Single-residue changes in a minibinder against Thermoflexus cobalamin adenosyltransferase

Target, cobalamin adenosyltransferase from Thermoflexus: MSEQQWDEIPSDLNPHLPMGAPSGGSTSSVDPLIELNAWLGFARACAHSARVQAILLTLQTDLRLLLAHRKDPERFPALSEERVHWLEETREQMEQALPPGFQSPELPGETVSGSILDLASAVAGRARDHQRVEGMDETKTAAQGYLDRLPGMLSALARYEEFLAGAPPA

Starting binder: MSEDEIIERIDELFEDGEASEAEAEAFVLEQIIEFADSSDDEEFEEFLRRIEELAERYGQSELIDIVRMILEALSS

A model of the two together, with the target as the first chain:
């Protein structure tokens, strides 16, 4: 195994690579929010409801703006409180769309879409927790509030997709 | 792609109307982020105001909000 390949990595890639990067043996680090956004894209490709697809794309757009702010805070604003309010309202609407007492299985696996959304929810929780460690002396921000609520939003979408899969055809 | 070509592409996207609002917003945000990487603040502000004008013309209210937040950041 040649270690000389590692020595040829340009130095301009090193000073700026690891923002919140995991320690370990990887040759590159992926921002957990970039990973999350990819899972949201997969969930969107699998979702059956056009409303769920649109919500997922909106979540991806919010995360993209959050990432742009982290890279270039002088040009891209921090995520606004309005986005946190939208997230909360949308989650409530999706939960209210379910019949009272609707109950899905505790284990993921009933539908492809619901399973991927439950996976994305778990990934969002990990990404949220990773961000808290990196900014543990920070005051509450809209971005942190958004990330705090994102797992619940994705779980609500999973329940909605599972409900639709059990509904009779129109 | 030049600034004018990007603006023309966005204009066509809105005029065609086949993309959903969320799809149009996602596409336009990507163009904004890419243009930011290759422009100074004055060029970027001019680009954003052109996008704002298009978004207003076609009634793209959510995109208008995003663009205005970015413009406010530039002025602070």
């Amino acid at each position: 195994m040649s270690e000389q390949q590692w020595d040829e990595i340009p130095s301009d890639l090193n000073p700026h690579l690891p923002m919140g990067a995991p320690s370990g043996g990887s040759t590159s680090s992926v921002d957990p929010l970039i990973e999350l956004n990819a899972w949201l894209g997969f969930a969107r490709a699998c979702a059956h409801s056009a409303r769920v697809q649109a919500i997922l794309l909106t979540l991806q757009t919010d995360l993209r703006l959050l990432l742009a702010h982290r890279k270039d805070p002088e040009r891209f604003p921090a995520l606004s409180e309005e986005r946190v309010h939208w997230l909360e309202e949308t989650r409530e609407q999706m939960e209210q769309a379910l019949p009272p007492g609707f109950q899905s299985p505790e284990l993921p696996g009933e539908t492809v879409s619901g399973s991927i959304l439950d996976l994305a929810s778990a990934v969002a929780g990990r990404a949220r927790d990773h961000q808290r460690v990196e900014g543990m002396d920070e005051t509450k921000t809209a971005a942190q509030g958004y990330l705090d609520r994102l797992p619940g939003m994705l779980s609500a979408l999973a329940r909605y997709e599972e409900f639709l899969a059990g509904a009779p055809p129109a | 792609m030049s600034e004018d070509e990007i603006i023309e592409r966005i204009d066509e996207l809105f005029e065609d109307g086949e993309a959903s609002e969320a799809e149009a917003e996602a596409f336009v945000l990507e163009q904004i982020i890419e243009f930011a990487d290759s422009s100074d603040d004055e060029e970027f502000e001019e680009f954003l105001r052109r996008i704002e004008e298009l978004a207003e013309r076609y009634g793209q209210s959510e995109l208008i909000d995003i663009v205005r937040m970015i413009l406010e950041a530039l002025s602070s």

All structures, and all judgments of whether a change strengthened, weakened or preserved binding, were computed rather than measured.

(1) D37→E was predicted to make little difference to binding. In the starting design, D37 in the binder's second helix formed a salt bridge with target K71, and glutamate formed the same bridge. The extra methylene group altered the reach of the side chain but not its charge, and the flexible lysine could presumably meet either acid. The starting design remained the running best.

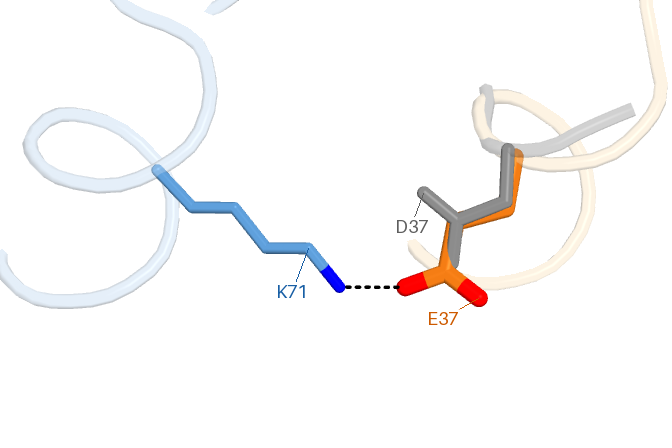
D37→E beside target K71, with the old side chain in gray, the new one in orange and target residues in blue. These views use one predicted model apiece and draw its polar contacts as dashes; the description keeps to bonds found in a majority of the models.

(2) With L29→N, the binder was expected to grip the target far more loosely than the running best did. L29, in helix 2, had only grazed target T61, R64 and L65. The variant could not be placed on the target with confidence, so no new contacts could be assigned. One possible explanation was that the short asparagine gave up leucine's nonpolar surface without bringing its amide within reach of a partner. Leucine was retained.

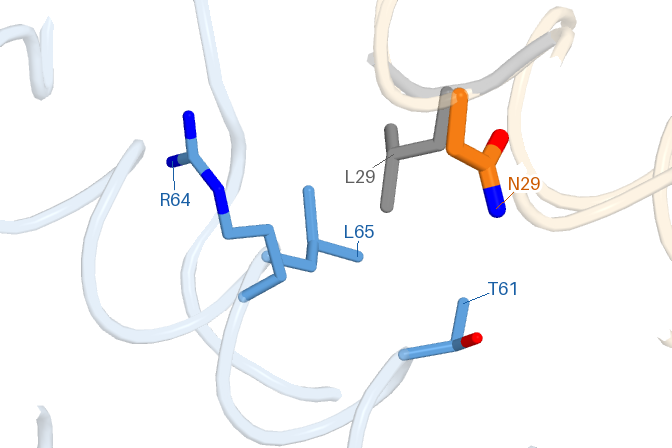
L29→N near target T61, R64 and L65, with the variant laid onto the earlier design's pose.

(3) For the E25→R variant, the predicted affinity improved. E25, in helix 2, had made no consistent contact with the target, whereas arginine formed a hydrogen bond with T58 in a target helix. Its length and hydrogen-bond donors probably allowed a previously idle position to join the interface. Reversing the charge may also have helped near the target's acidic D62. The variant became the running best.

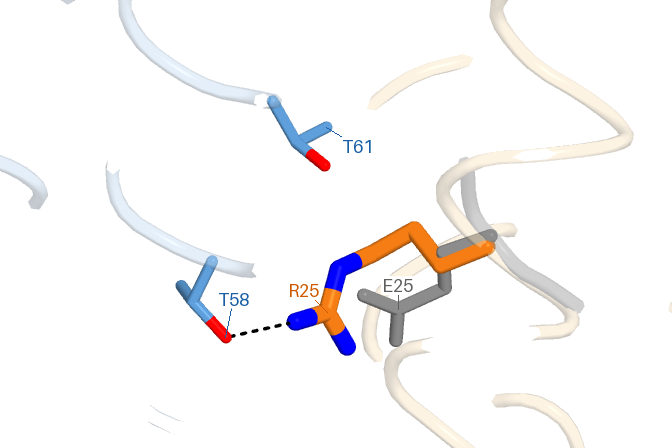
E25→R with target T58 and T61.

(4) When L74→Y was tried, modelled binding dropped. L74, in the binder's fourth helix, rested against R75 in a target loop, and tyrosine did likewise. The larger ring and its hydroxyl group found no additional partner. Their bulk may have been awkward beside the loop, but the contacts themselves did not account for the decline. The change was discarded.

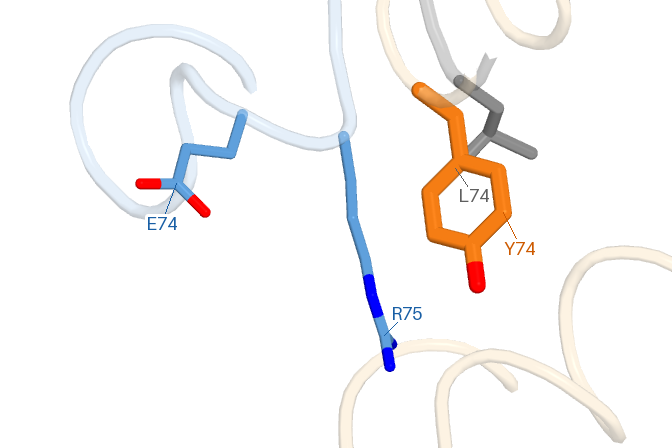
L74→Y beside target E74 and R75.

(5) Given S39→W, the model expected diminished binding. S39 lay in the binder loop between helices 2 and 3 and made a backbone hydrogen bond to target R75. That bond survived, but the indole ring added no contact, and elsewhere binder I70 lost touch with target P77. A small polar residue may have suited the shape of this loop better than a large aromatic one. Serine was kept.

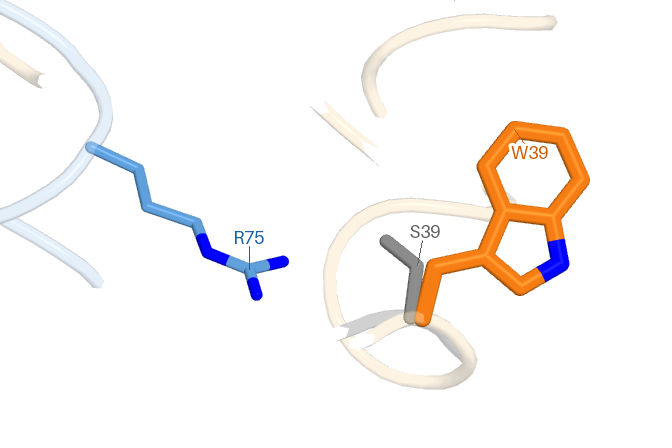
S39→W next to target R75.

(6) A26→I was computed to be a probable impairment. A26, in helix 2, sat against target L57, whereas isoleucine met target Q60 instead. Binder E30 gained a close contact with target R64, while binder I70 lost its contact with target P77. The rearrangement suggested that the branched side chain did not fit where the alanine methyl group had, and so nudged the binder along the target helix. The change was not carried forward.

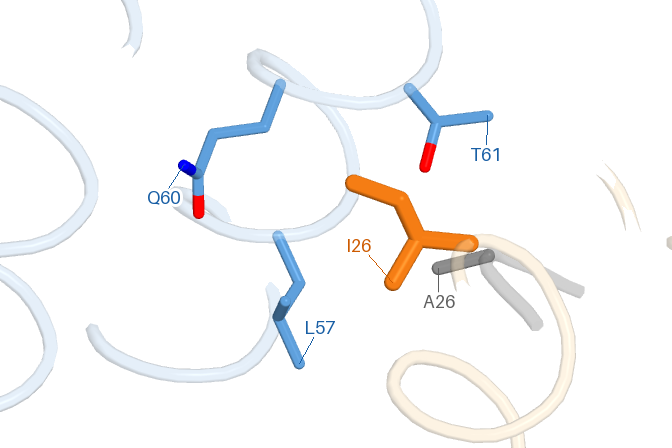
A26→I among target L57, Q60 and T61.

(7) Once A36→Y was made, the binder was predicted to hold the target much more weakly than the running best did. A36, late in helix 2, had made a backbone hydrogen bond to target R75 and touched target F76. Tyrosine lay against both residues, but the hydrogen bond disappeared, as did the contact between binder I32 and target F76. The ring probably acted as a wedge, keeping the binder's main chain from approaching the target loop. Alanine was retained.

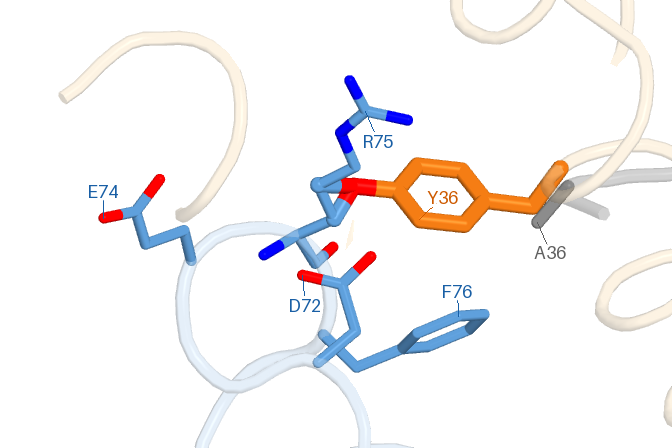
A36→Y with target D72, E74, R75 and F76.

(8) The computed affinity of the E23→Q variant held steady. E23, early in helix 2, leaned against target L57, and glutamine preserved this contact. The two side chains are similar in size and shape, and a leucine partner offers nothing to a carboxylate, so the charge appeared to matter little here. The running best was unchanged.

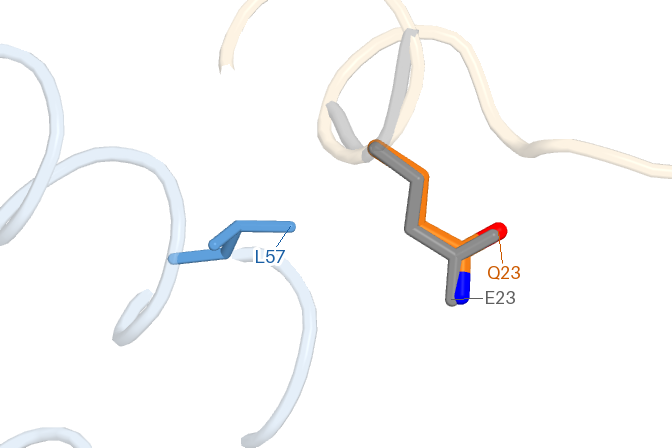
E23→Q against target L57.

(9) S39→E was tried, and binding fell in the model. As with tryptophan, the backbone hydrogen bond from this binder loop position to target R75 persisted. The new acid formed no salt bridge with the arginine, despite their opposite charges. The contacts left the loss unexplained, although two very different replacements had now fared poorly, which hinted that serine suited the loop's own conformation. The candidate was set aside.

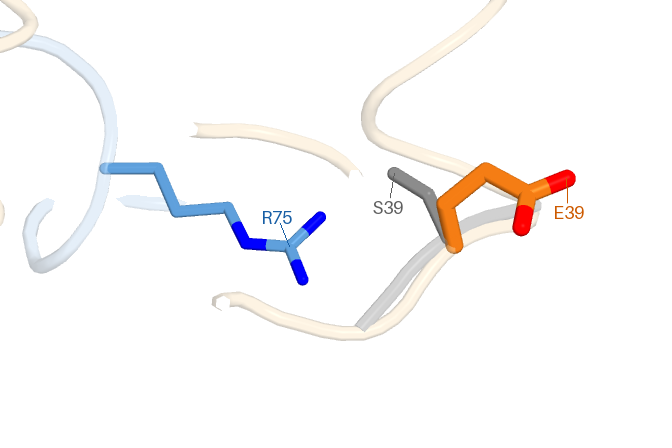
S39→E near target R75.

(10) Given L29→Q, the model expected improved binding. In the running best, binder L29 rested against target T61. Glutamine kept that contact, added a hydrogen bond to the T61 backbone and reached target L65. Binder R25 also shifted, giving up its hydrogen bond with target T58 to lie along T61 and form a salt bridge with D62, though this brought it near the like charge of target R83.

Glutamine is one methylene group longer than asparagine, which plausibly let it place its amide at the target backbone while retaining some nonpolar contact. The asparagine candidate had lacked R25, however, so length was not the only difference between them. The gain could have come from Q29 itself, from the repositioned arginine, or from both. This candidate, carrying R25 and Q29, became the running best.

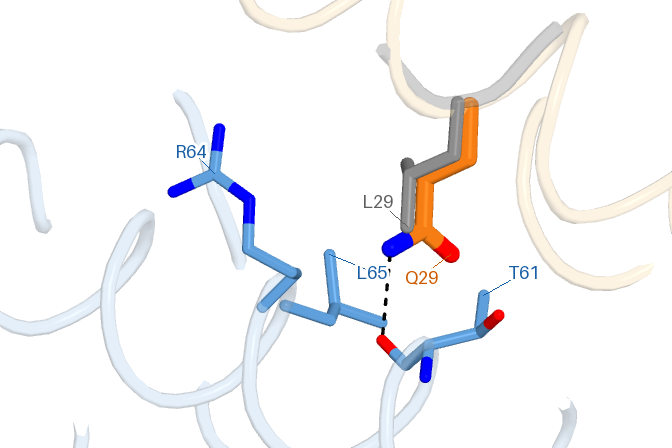
L29→Q with target T61, R64 and L65.

(11) A73→G was, by prediction, a probable wash. In the running best, A73 in helix 4 touched target P77. Glycine lost that contact and only brushed target E74. Because removing the methyl group had so little effect, alanine seemed to have contributed little at this position. The change was not adopted.

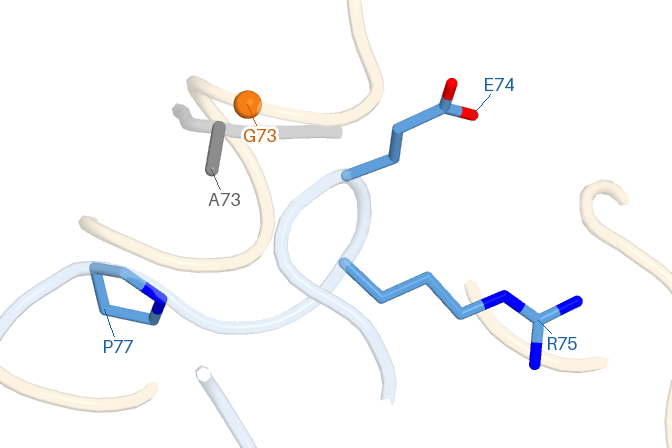
A73→G near target E74, R75 and P77.

(12) With L74→Y, now made in the binder carrying R25 and Q29, the expected grip on the target was looser than that of the running best. Tyrosine again took over leucine's contact with target R75 and added nothing, and this time binder Q29 lost its contact with target L65. A decline in both backgrounds suggested that the ring itself was poorly accommodated, perhaps disturbing how the binder sat on the target. Leucine again stayed.

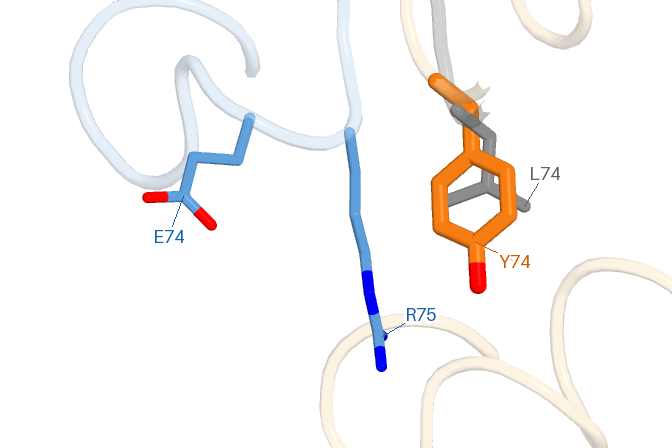
L74→Y beside target E74 and R75, with the old binder laid onto the new pose.

(13) For the A73→H variant, the modelled affinity rose. Binder A73 had touched only target P77. Histidine formed hydrogen bonds with the backbone of target P73 and E74 and lay against target R75, F76 and P77. Loops often leave main-chain groups free to bond, and the imidazole ring offers both polar nitrogens and a flat face for close contact. The indifference to glycine and the gain with histidine together suggested unused room beside this loop. The candidate, with R25, Q29 and H73, became the running best.

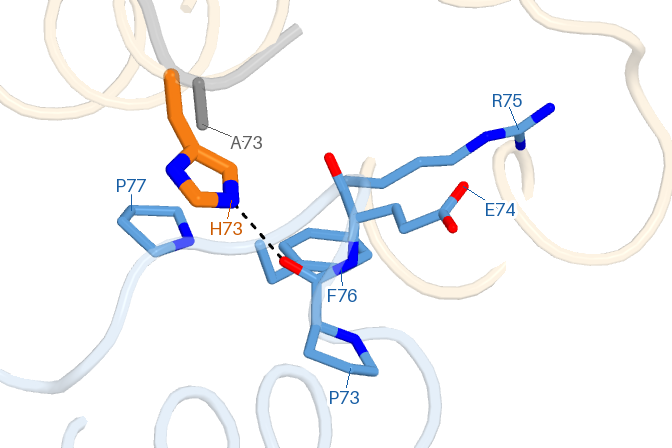
A73→H with target P73, E74, R75, F76 and P77.

(14) A36→S was tried, and predicted binding held level. Serine preserved both the backbone hydrogen bond to target R75 and the contact with target F76, and it added a side-chain hydrogen bond to R75. That bond brought no clear benefit, possibly because it only offset the cost of taking the hydroxyl group out of water. Set beside the tyrosine result, this indicated that binder position 36 chiefly needed to be small. Alanine was kept.

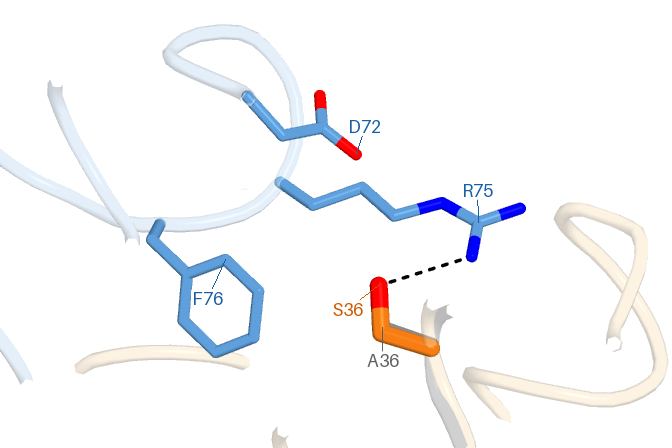
A36→S with target D72, R75 and F76.

(15) Given L74→A, the model expected essentially unaltered binding. Alanine in helix 4 still touched target R75, while neighboring binder H73 traded its hydrogen bond with the target E74 backbone for one with the F76 backbone. The outer part of the leucine side chain therefore appeared dispensable. The position had tolerated a smaller residue but not the larger tyrosine, consistent with limited room. The running best stood.

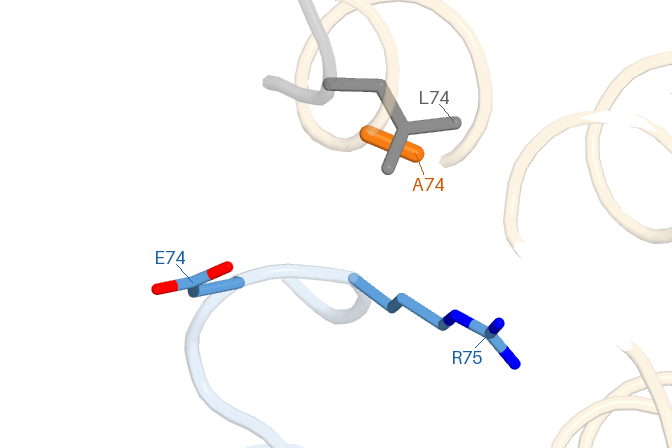
L74→A beside target E74 and R75.

(16) D41→K was predicted to be a severe impairment. D41, in helix 3, had formed a salt bridge with target R75, whereas lysine made only glancing contact with that residue. Elsewhere, binder R25 exchanged its close contact with target T61 for a hydrogen bond, and binder E62 gained a salt bridge with target R83, but these did not compensate. The likely cause was the loss of an ion pair, compounded by a positive charge near the arginine around which much of the interface was arranged. Aspartate was retained.

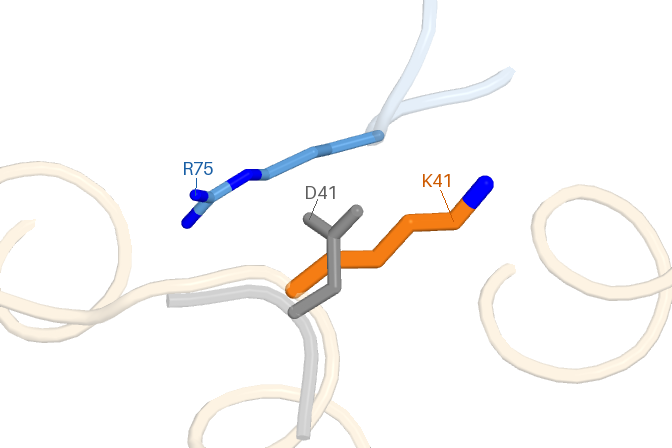
D41→K next to target R75.

(17) Once S20→T was made, the binder was expected to grip the target about as tightly as the running best did. Position 20 lay in the binder loop preceding helix 2, and neither serine nor threonine made a lasting contact with the target. A conservative substitution away from the interface had little opportunity to matter. The change was not taken up.

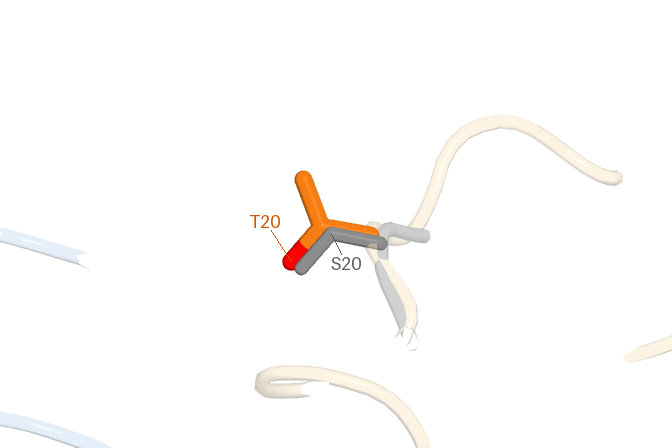
S20→T, with no target residue close enough to be drawn.

The best design overall was candidate 13, which combined E25→R, L29→Q and A73→H. Its predicted binding was far better than that of the starting design, and its interface was modelled with confidence.

Final binder: MSEDEIIERIDELFEDGEASEAEARAFVQEQIIEFADSSDDEEFEEFLRRIEELAERYGQSELIDIVRMILEHLSS

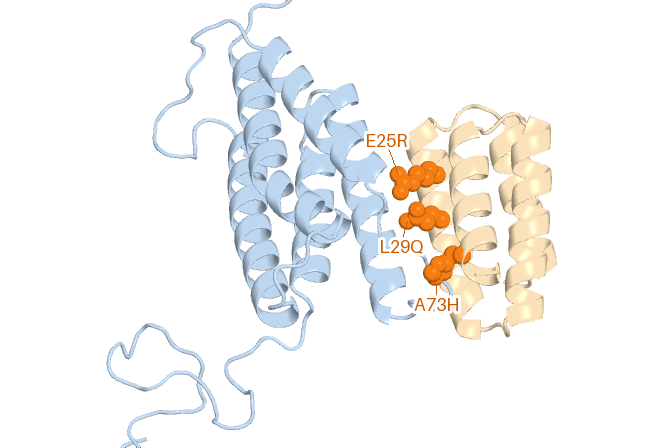
The whole final complex, with the target in pale blue, the binder in pale orange and the side chains that differ from the start as orange spheres.

The predictions favored a binder that engaged two adjoining parts of this target. The first was the loop from P73 to P77. Target R75 was held by backbone hydrogen bonds from binder A36, S39 and D40 and by a salt bridge from D41. Target F76 was surrounded by the nonpolar binder residues I32, I33, F44 and I70, and binder M69 touched target P77, although none of these five was varied. Here the model preferred an acid at binder position 41, alanine or serine at 36, serine at 39, leucine or alanine at 74, and histidine at 73, where it could both contact the loop and bond to its backbone.

The second part was the helical surface from target L57 to K71. It favored arginine at binder position 25, within reach of target D62, and glutamine at 29, bonded to the backbone of target T61. Alanine at binder position 26 fitted against target L57, and either acid at 37 paired with target K71. Binder E30, also not varied, supplied a salt bridge to target R64, while the charge at binder position 23 and the choice of serine or threonine at 20 mattered little.

The predictions argued most strongly against lysine at binder position 41, tyrosine at 36 and asparagine at 29, and also against isoleucine at 26, tryptophan or glutamate at 39, and tyrosine at 74. In general, they favored keeping close-fitting positions small, preserving the acid opposite target R75, and giving underused positions polar side chains long enough to reach a partner.